Target, a cupin domain-containing protein from Azovibrio restrictus: MTAIIHFSTAQAEASLDHPRPERLLSAHNPARLTRNFYTHASGALSAGEWCCEPGRWRIAFAAGKAEYFHVLEGRLSIADESGLAVHFRAGEGGVIPAGFTGVFTVHEAVRKHYVVFELGDAQ
Starting binder, a nanobody (a single antibody domain) numbered sequentially along the chain: QVQLQESGGGLVQAGGSLRLSCAASGSTSGIYMMGWYRQAPGKQRELVAVIFMGIILYADSVKGRFTISRDNAKNTVYLQMDSLRPEDTAVYYCNAKTSGRPFGEYWGQGTQVTVSS

Computed backbone of the complex, before any changes:
């Protein structure tokens, strides 16, 4: 049997990364910290928290990948290839759907919870 | 503008402890990251510990011995340094970063920590 995971009391090591240089659109390459609290045994579903410095980079989600997120602090926007941007701030959430291509912008340092669903190369 | 004031450095015997403090003043509402770096003579400044919006990261060399914490009411970050080694001898700098436009990065003047064998 497995136990319920509470993000405020759970233990997870923080990991640091940055957008890949070839995708970067801002002068500063923002630091991103992740604490991933759960990964399903299949690897297809993960959940945790993420924070990111101000910055801007291209994203492209594979056909098998989608992400739900909820912003706890700060401000971000996600624009599609037409340039239409949807903005999110504390208390707001959204979904980056499978196959989405566009631009992710962090306007003020952001902290969010996430759930990522990602099937392998099944598409 | 953010001003950072470090305190708590000094001379300590190996195996001992020190607690560093860094108080932030000025336009502090946009601070999203605070932490500590250190620089030994002839070496590059290196990360020791940071708090980034509540997420804590330590350098491998200090993990388990140093503890970073923050008192939001006082706009102060602390570094508790236990089990000190001569290799920890360095000038310790407080660092803070702010969101908004433009992005800002601020440094304290540094405080010397010397660990004698």
């Amino acid at each position: 049997m497995t136990a319920i995971i509470h993000f405020s009391t759970a233990q997870a090591e923080a990991s640091l990364d940055h957008p890949r240089p070839e995708r970067l659109l801002s002068a500063h390459n923002p630091a991103r910290l992740t604490r991933n609290f759960y990964t399903h045994a299949s690897g297809a579903l993960s959940a945790g928290e993420w924070c990111c410095e101000p910055g801007r980079w291209r994203i492209a989600f594979a056909a098998g990948k989608a992400e739900y997120f909820h912003v706890l602090e700060g401000r971000l926007s996600i624009a599609d290839e037409s340039g239409l941007a949807v903005h999110f701030r504390a208390g707001e959430g959204g979904v980056i759907p499978a196959g989405f291509t566009g631009v992710f912008t962090v306007h003020e340092a952001v902290r969010k919870h996430y759930v990522v669903f990602e099937l392998g190369d099944a598409q | 503008q953010v001003q950072l004031q470090e305190s708590g450095g000094g001379l300590v015997q190996a195996g001992g402890s020190l607690r560093l403090s860094c108080a932030a003043s000025g336009s502090t509402s946009g601070i999203y990251m605070m932490g500590w770096y250190r620089q030994a003579p002839g070496k590059q400044r290196e990360l020791v510990a940071v708090i980034f919006m509540g997420i804590i990261l330590y350098a491998d060399s200090v993990k388990g011995r140093f503890t970073i914490s923050r008192d939001n009411a006082k706009n102060t970050v602390y570094l508790q340094m236990d089990s000190l080694r001569p290799e920890d001898t360095a000038v310790y700098y407080c660092n803070a970063k702010t969101s908004g436009r433009p992005f800002g990065e601020y440094w304290g003047q540094g405080t010397q920590v010397t660990v004698s064998s």

Every structure and every verdict on binding here was computed; none was measured.

The nanobody was modelled against a patch of target strands and loops. Greasy target residues, among them Leu16, Leu33, Cys51 and Val110, sat close to charged ones: Glu13, Arg35, Glu49, Glu53, Glu73, Glu108 and Arg111. The binder's second loop (CDR2) lay across the middle. Its Phe52 packed on target Ala31, Leu33, Cys51, Cys52 and Glu53; Met53 on Cys51, Glu73, Ala109, Val110 and Arg111; Ile55 on Leu33, Arg35, Glu49 and Cys51; and Leu57 on Leu16 and Leu33. Around these, binder Tyr32 in CDR1 hydrogen-bonded to target Glu53, Lys97 in CDR3 formed a salt bridge with the same glutamate, Lys63 in the framework paired with target Glu13, and Ser99 in CDR3 hydrogen-bonded to the backbone of target Ala109. This design was the first reference, the version each new candidate had to beat.

The first candidate combined methionine 53 to phenylalanine, isoleucine 55 to leucine and serine 99 to aspartate. Binding was predicted to be about unchanged, so the reference stayed. Phe53 kept all of Met53's target contacts, while Leu55 lost only Arg35. Asp99 gave up both Glu108 and the hydrogen bond to Ala109, touching Pro54 only lightly. The two greasy swaps probably changed little because they preserved size and character.

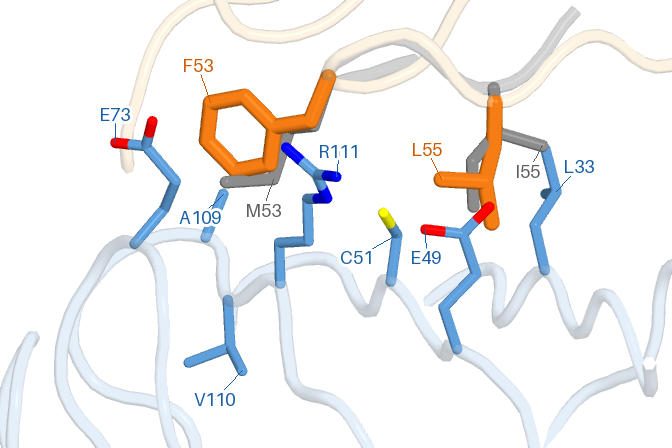
Methionine 53 to phenylalanine and isoleucine 55 to leucine, near target Leu33, Cys51, Glu73 and Val110 (old side chains gray, new ones orange, target residues blue). Only one of the repeated predictions is pictured each time, with dashes for its possible hydrogen bonds; only those that persist from model to model count as bonds in the text.

Next came phenylalanine 52 to tryptophan, methionine 53 to leucine and phenylalanine 103 to leucine. Together they were predicted to diminish binding greatly, and none was kept. The model could not place this complex reliably, so its new contacts cannot be read. In the reference, Phe52 and Met53 both lay against the target, whereas Phe103 in CDR3 only grazed His28. Tryptophan's extra bulk may have been hard to fit at position 52, but the contacts cannot confirm it.

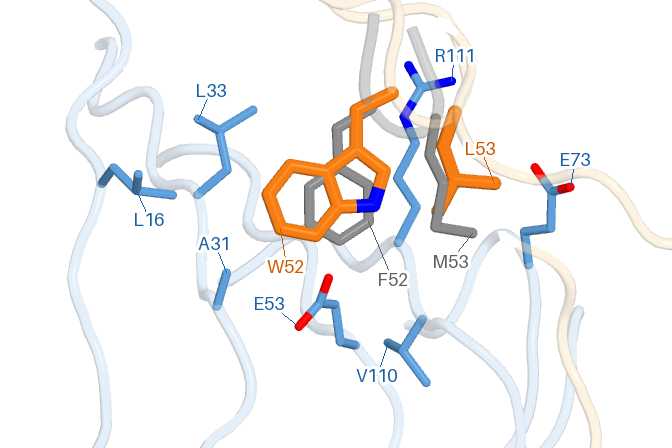
Phenylalanine 52 to tryptophan and methionine 53 to leucine, near target Ala31, Leu33, Glu53 and Val110.

Isoleucine 55 to valine was then paired with serine 99 to tyrosine, and the pair was predicted to weaken binding severely. The reference did not change. Val55, one carbon shorter, still packed on target Leu33, Arg35 and Cys51 but no longer on Glu49. Tyr99 stayed against Glu108 without the hydrogen bond to Ala109's backbone. Losing that bond may have contributed, though these modest contact changes hardly account for so large a drop.

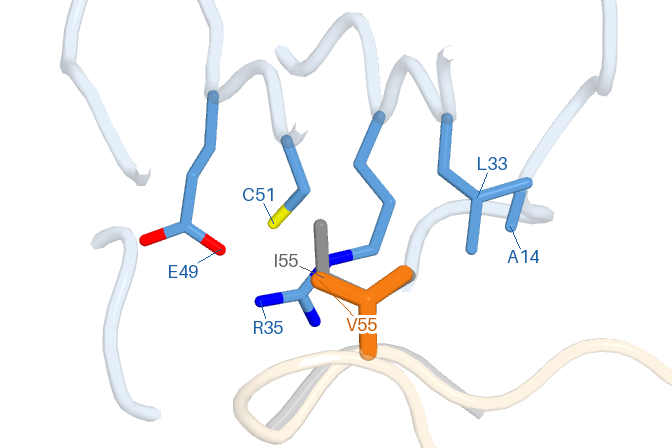
Isoleucine 55 to valine, near target Leu33, Arg35, Glu49 and Cys51.

Phenylalanine 52 to isoleucine and isoleucine 55 to arginine made up the following candidate, for which a large loss of binding was predicted. Both mutations were dropped. Ile52 kept only a faint touch on target Cys51, where Phe52 had covered five residues. Arg55 gained a salt bridge with Glu49, but it also sat near target Arg35 and Arg111. Repulsion between those like charges probably offset some of the gain. Phe103 newly packed on Pro54.

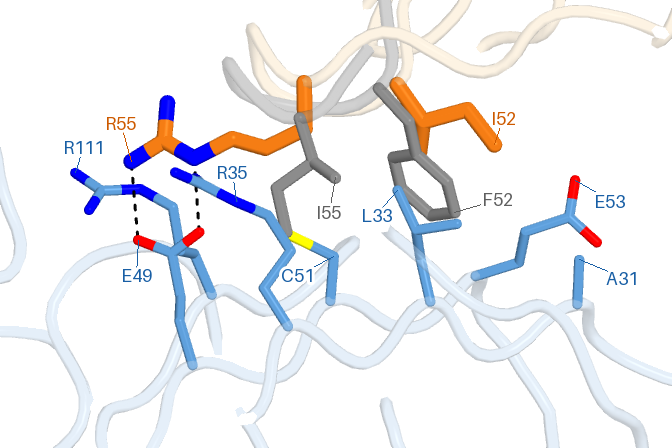
Isoleucine 55 to arginine and phenylalanine 52 to isoleucine, near target Leu33, Arg35, Glu49 and Arg111.

Another candidate carried phenylalanine 52 to methionine and phenylalanine 103 to tyrosine. It was predicted to boost binding and became the new reference, with both mutations carried forward. Met52 still packed on target Leu33, Cys51, Cys52 and Glu53, giving up only Ala31. Tyr103 touched His28 and Glu53 lightly. Methionine's flexible, greasy chain plausibly suited this surface, but the two mutations were not tested apart.

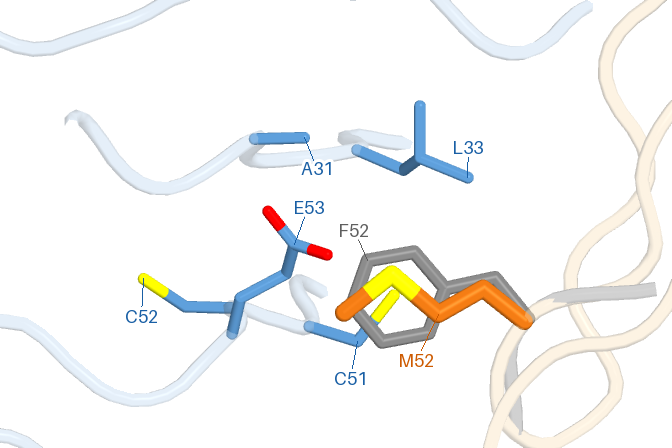
Phenylalanine 52 to methionine, near target Ala31, Leu33, Cys51, Cys52 and Glu53.

Onto that reference went methionine 53 to leucine, isoleucine 55 to methionine and serine 99 to aspartate. The trio was predicted to improve binding again, and all three mutations entered the reference. Met55 reached much further than Ile55 had, adding target Ala14, Thr34 and Trp50 to the earlier contacts. Leu53 lost Cys51 but kept its other neighbors, and its backbone now hydrogen-bonded to Arg111. Asp99 kept the bond to Ala109's backbone and packed on Glu108. The longer side chain at 55 is a likely contributor, though the credit cannot be divided. Binder Met33 also gained packing on Glu53.

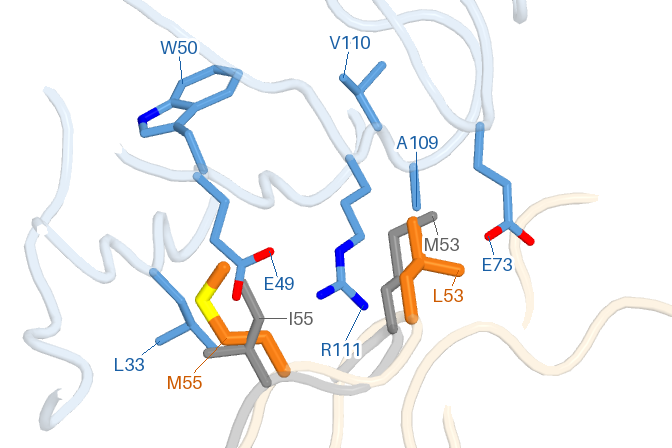
Isoleucine 55 to methionine and methionine 53 to leucine, near target Leu33, Glu49, Trp50 and Arg111.

With leucine 57 to lysine and aspartate 99 to phenylalanine, binding was predicted to diminish, and the reference held. Lys57 hydrogen-bonded to the backbone of target Ala14 but lost Ser15 and Leu16, while Phe99 kept Glu108 and lost the bond to Ala109's backbone. A charged chain is probably a poor partner for the leucines below position 57, and phenylalanine's side chain cannot hydrogen-bond as aspartate's can.

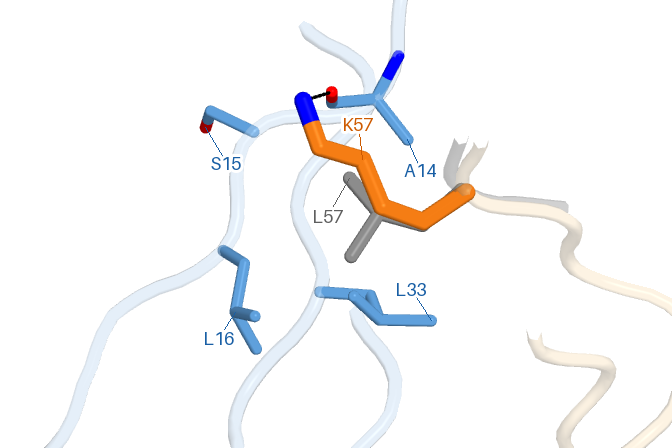
Leucine 57 to lysine, near target Ala14, Ser15, Leu16 and Leu33.

Tyrosine 32 to serine was joined by glycine 54 to tryptophan, and the result was a steep predicted loss of binding. Neither was adopted. Tyr32 had hydrogen-bonded to target Glu53 and packed on Glu53, Pro54 and Ala109; Ser32 barely reached them, presumably because it is so much smaller. Trp54 did pack on Arg111, yet Leu53's backbone bond to that arginine disappeared, as did Asp99's bond to Ala109.

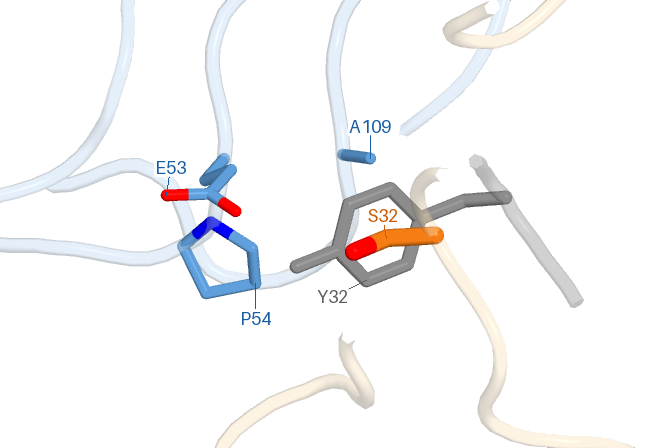
Tyrosine 32 to serine, near target Glu53, Pro54 and Ala109.

The pairing of isoleucine 56 to threonine with tyrosine 103 to phenylalanine left predicted binding roughly level, and the reference was retained. Residue 56 only brushed target Ala14 before and after. Phe103 packed on His28 just as Tyr103 had, which suggests that the aromatic ring mattered more there than the hydroxyl. Asp99's bond to Ala109 was lost, without a clear predicted cost overall.

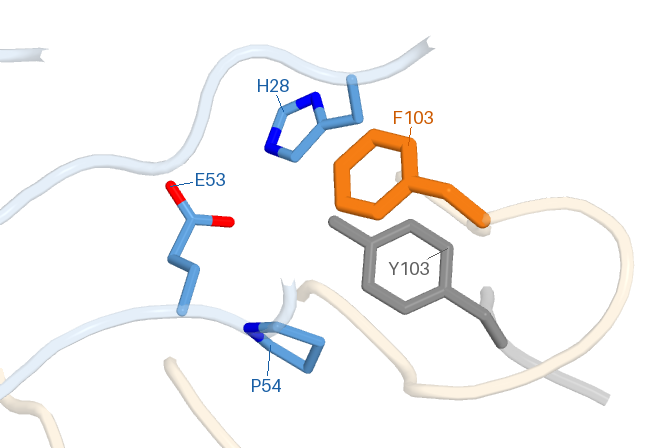
Tyrosine 103 to phenylalanine, near target His28, Glu53 and Pro54.

Glycine 54 to serine and leucine 57 to arginine were tried together, and weaker binding was predicted. The reference was not updated. Ser54 hydrogen-bonded to target Arg111, but Leu53's backbone bond to the same residue vanished. Arg57 bonded to Ala14's backbone and kept Leu16 and Leu33, while its packing on Ala14 and Ser15 was lost. As with lysine, a charge beside greasy leucines is a plausible drawback.

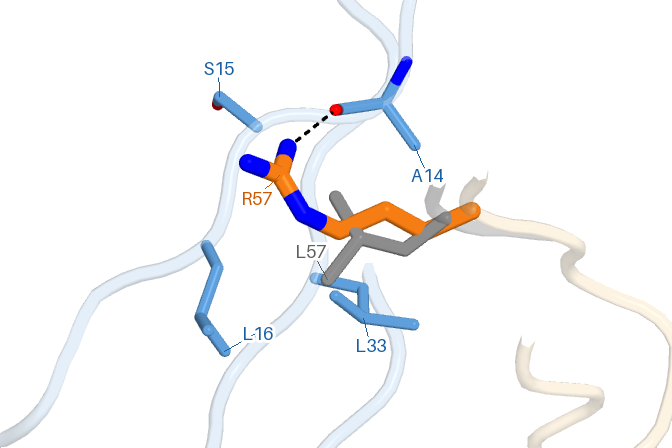
Leucine 57 to arginine, near target Ala14, Ser15, Leu16 and Leu33.

One candidate changed three contact positions: leucine 53 to asparagine, methionine 55 to glycine and aspartate 99 to tyrosine. Its binding was predicted to collapse, and the reference stood. No trustworthy placement emerged, so the new contacts are unknown. What was removed is clear: Leu53's and Met55's greasy side chains, the latter having touched seven target residues. Glycine has no side chain to replace that packing, a probable part of the loss.

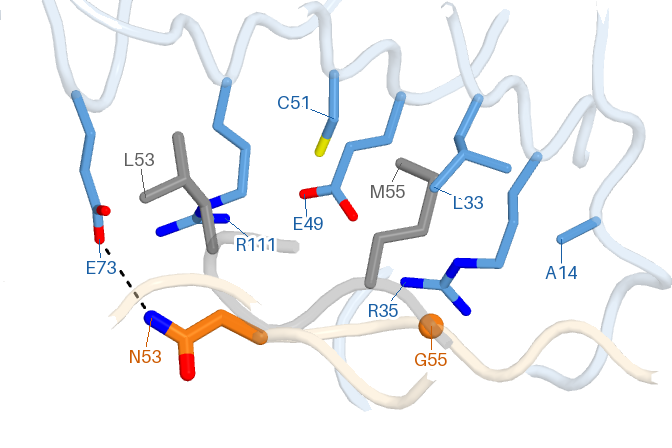
Methionine 55 to glycine and leucine 53 to asparagine, near target Leu33, Glu49, Cys51 and Arg111.

Glycine 54 to valine, together with isoleucine 56 to threonine, was predicted to diminish binding, so both were set aside. Val54 packed on target Arg111, but Leu53's backbone bond to that arginine was lost. Thr56 still only grazed Ala14. The same threonine had already appeared in a candidate of unchanged predicted binding, so valine 54 is the likelier source of the loss, perhaps through its added bulk.

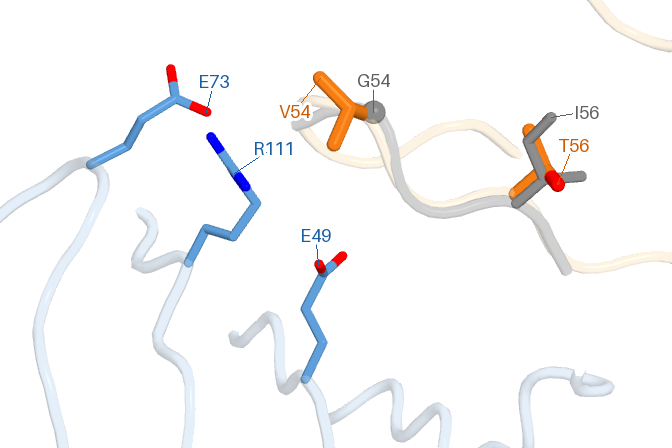
Glycine 54 to valine and isoleucine 56 to threonine, near target Glu49, Glu73 and Arg111.

Tyrosine 32 to glycine and leucine 57 to tyrosine gave another predicted drop in binding, leaving the reference in place. Gly32 made no lasting contact, so the hydrogen bond to target Glu53 and the packing around it were gone. Tyr57, by contrast, still lay on Ser15, Leu16 and Leu33, losing only Ala14. The emptied position 32 seems the likelier cause, although the pair alone cannot prove it.

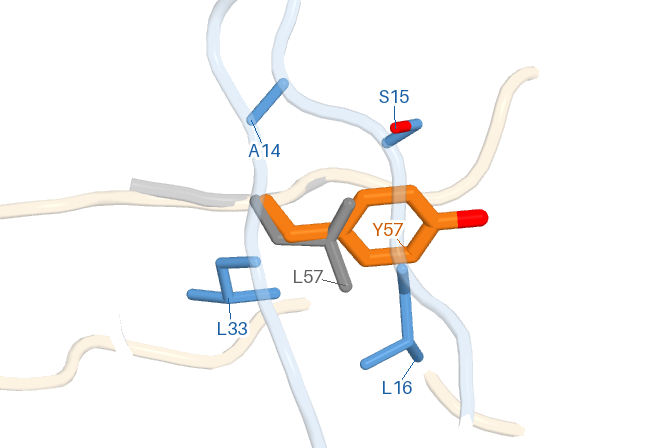
Leucine 57 to tyrosine in the candidate with glycine 32, near target Ala14, Ser15, Leu16 and Leu33.

Methionine 52 to leucine and methionine 55 to tyrosine followed, with a large predicted loss of binding. The reference kept both methionines. Leu52 lost only Cys52. Tyr55 gained a hydrogen bond to target Glu49 and packing on Arg111, but gave up Ala14, Thr34 and Trp50. A rigid ring probably could not follow the surface as methionine's flexible chain had. Leu53's backbone bond to Arg111 was also lost.

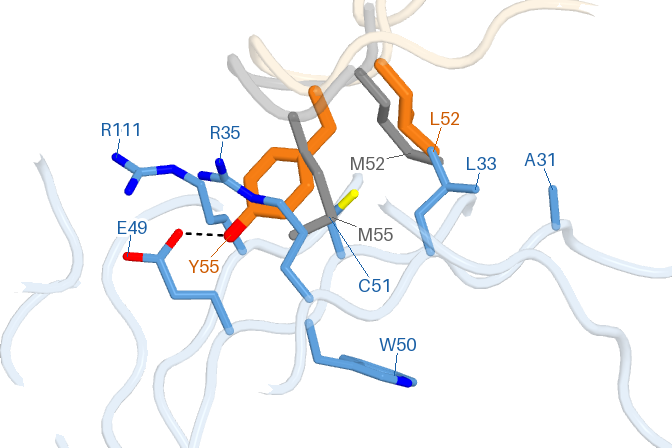
Methionine 55 to tyrosine and methionine 52 to leucine, near target Leu33, Glu49, Trp50 and Arg111.

Leucine 57 to tyrosine returned, this time with proline 102 to glycine. The combination was predicted to boost binding, and both mutations joined the reference. Tyr57 covered the same four target residues as Leu57: Ala14, Ser15, Leu16 and Leu33. Residue 102 made no lasting contact before or after. Binder Lys97 gained packing on Glu53, and Asp99 on Pro54. Glycine may have let CDR3 settle differently, but the contacts do not show which mutation helped.

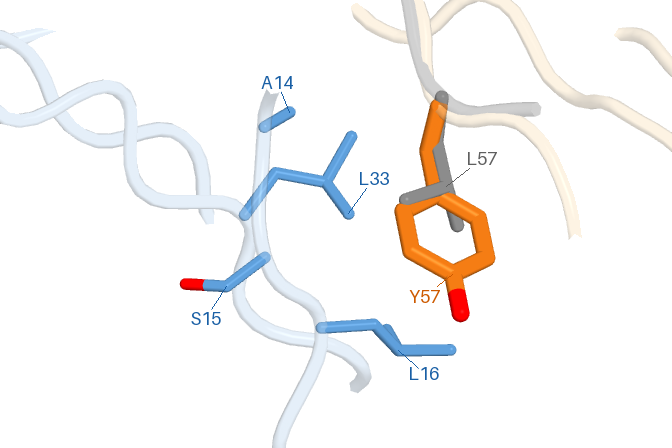
Leucine 57 to tyrosine in the candidate with glycine 102, near target Ala14, Ser15, Leu16 and Leu33.

Tyrosine 57 to glutamate and tyrosine 103 to isoleucine were then predicted to weaken binding drastically, and the reference was left alone. Glu57 held on to target Leu33 but lost Ala14, Ser15 and Leu16, consistent with a charged group suiting greasy neighbors badly. Ile103 moved from His28 to Pro54, and Lys97 lost its packing on Glu53.

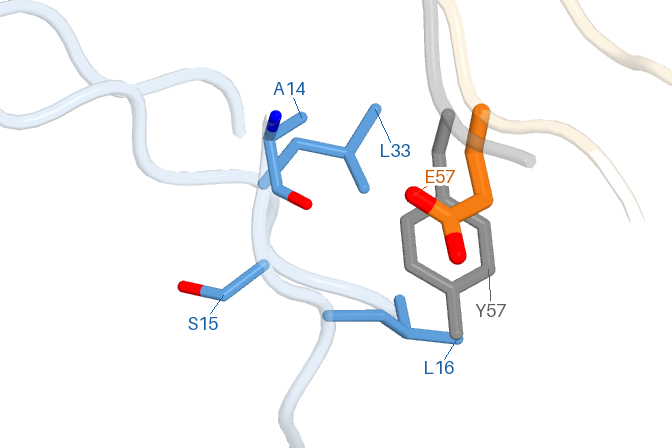
Tyrosine 57 to glutamate, near target Ala14, Ser15, Leu16 and Leu33.

The best design was therefore the one with tyrosine 57 and glycine 102, which also carried methionine 52, leucine 53, methionine 55, aspartate 99 and tyrosine 103. Its binding was predicted to be far stronger than the starting nanobody's.

Final design: QVQLQESGGGLVQAGGSLRLSCAASGSTSGIYMMGWYRQAPGKQRELVAVIMLGMIYYADSVKGRFTISRDNAKNTVYLQMDSLRPEDTAVYYCNAKTDGRGYGEYWGQGTQVTVSS

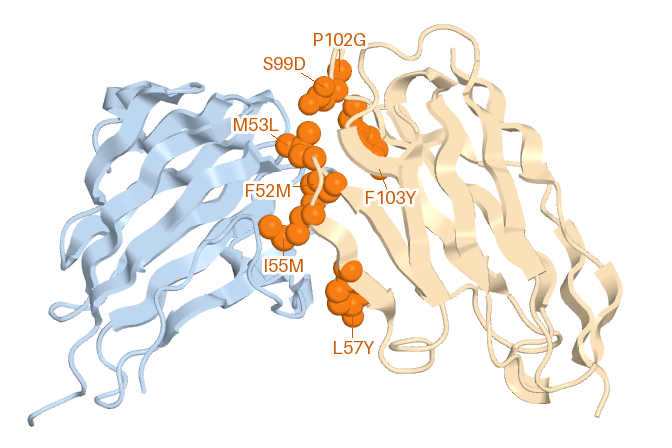
The whole final complex, target pale blue and binder pale orange, with the side chains that differ from the start as orange spheres.

For this target, the predictions favored a CDR2 that is greasy and flexible at its center. Position 55 carried the broadest contact, and methionine served it best; valine, arginine, glycine and tyrosine all appeared in candidates with large predicted losses, though never alone. Methionine was also favored at 52, where tryptophan, isoleucine and leucine came with steep drops. Position 53 wanted a greasy side chain: leucine was in the best design, and phenylalanine was tolerated. Position 57 needed an uncharged side chain lying over target Leu16 and Leu33. Leucine and tyrosine both did this, while lysine, arginine and glutamate all accompanied losses.

Around that center, tyrosine at 32 was worth keeping for its contacts with target Glu53, Pro54 and Ala109. Lysines 63 and 97 paired with Glu13 and Glu53 and were never varied. At 99, a small polar or acidic side chain able to bond to Ala109's backbone was favored over a bulky aromatic one, while at 103 an aromatic ring near His28 looked better than leucine or isoleucine. Glycine 54 was best left alone, since serine, valine and tryptophan there all came with predicted losses and without Leu53's backbone bond to Arg111. Because most mutations were tested in groups, these are leanings rather than proofs.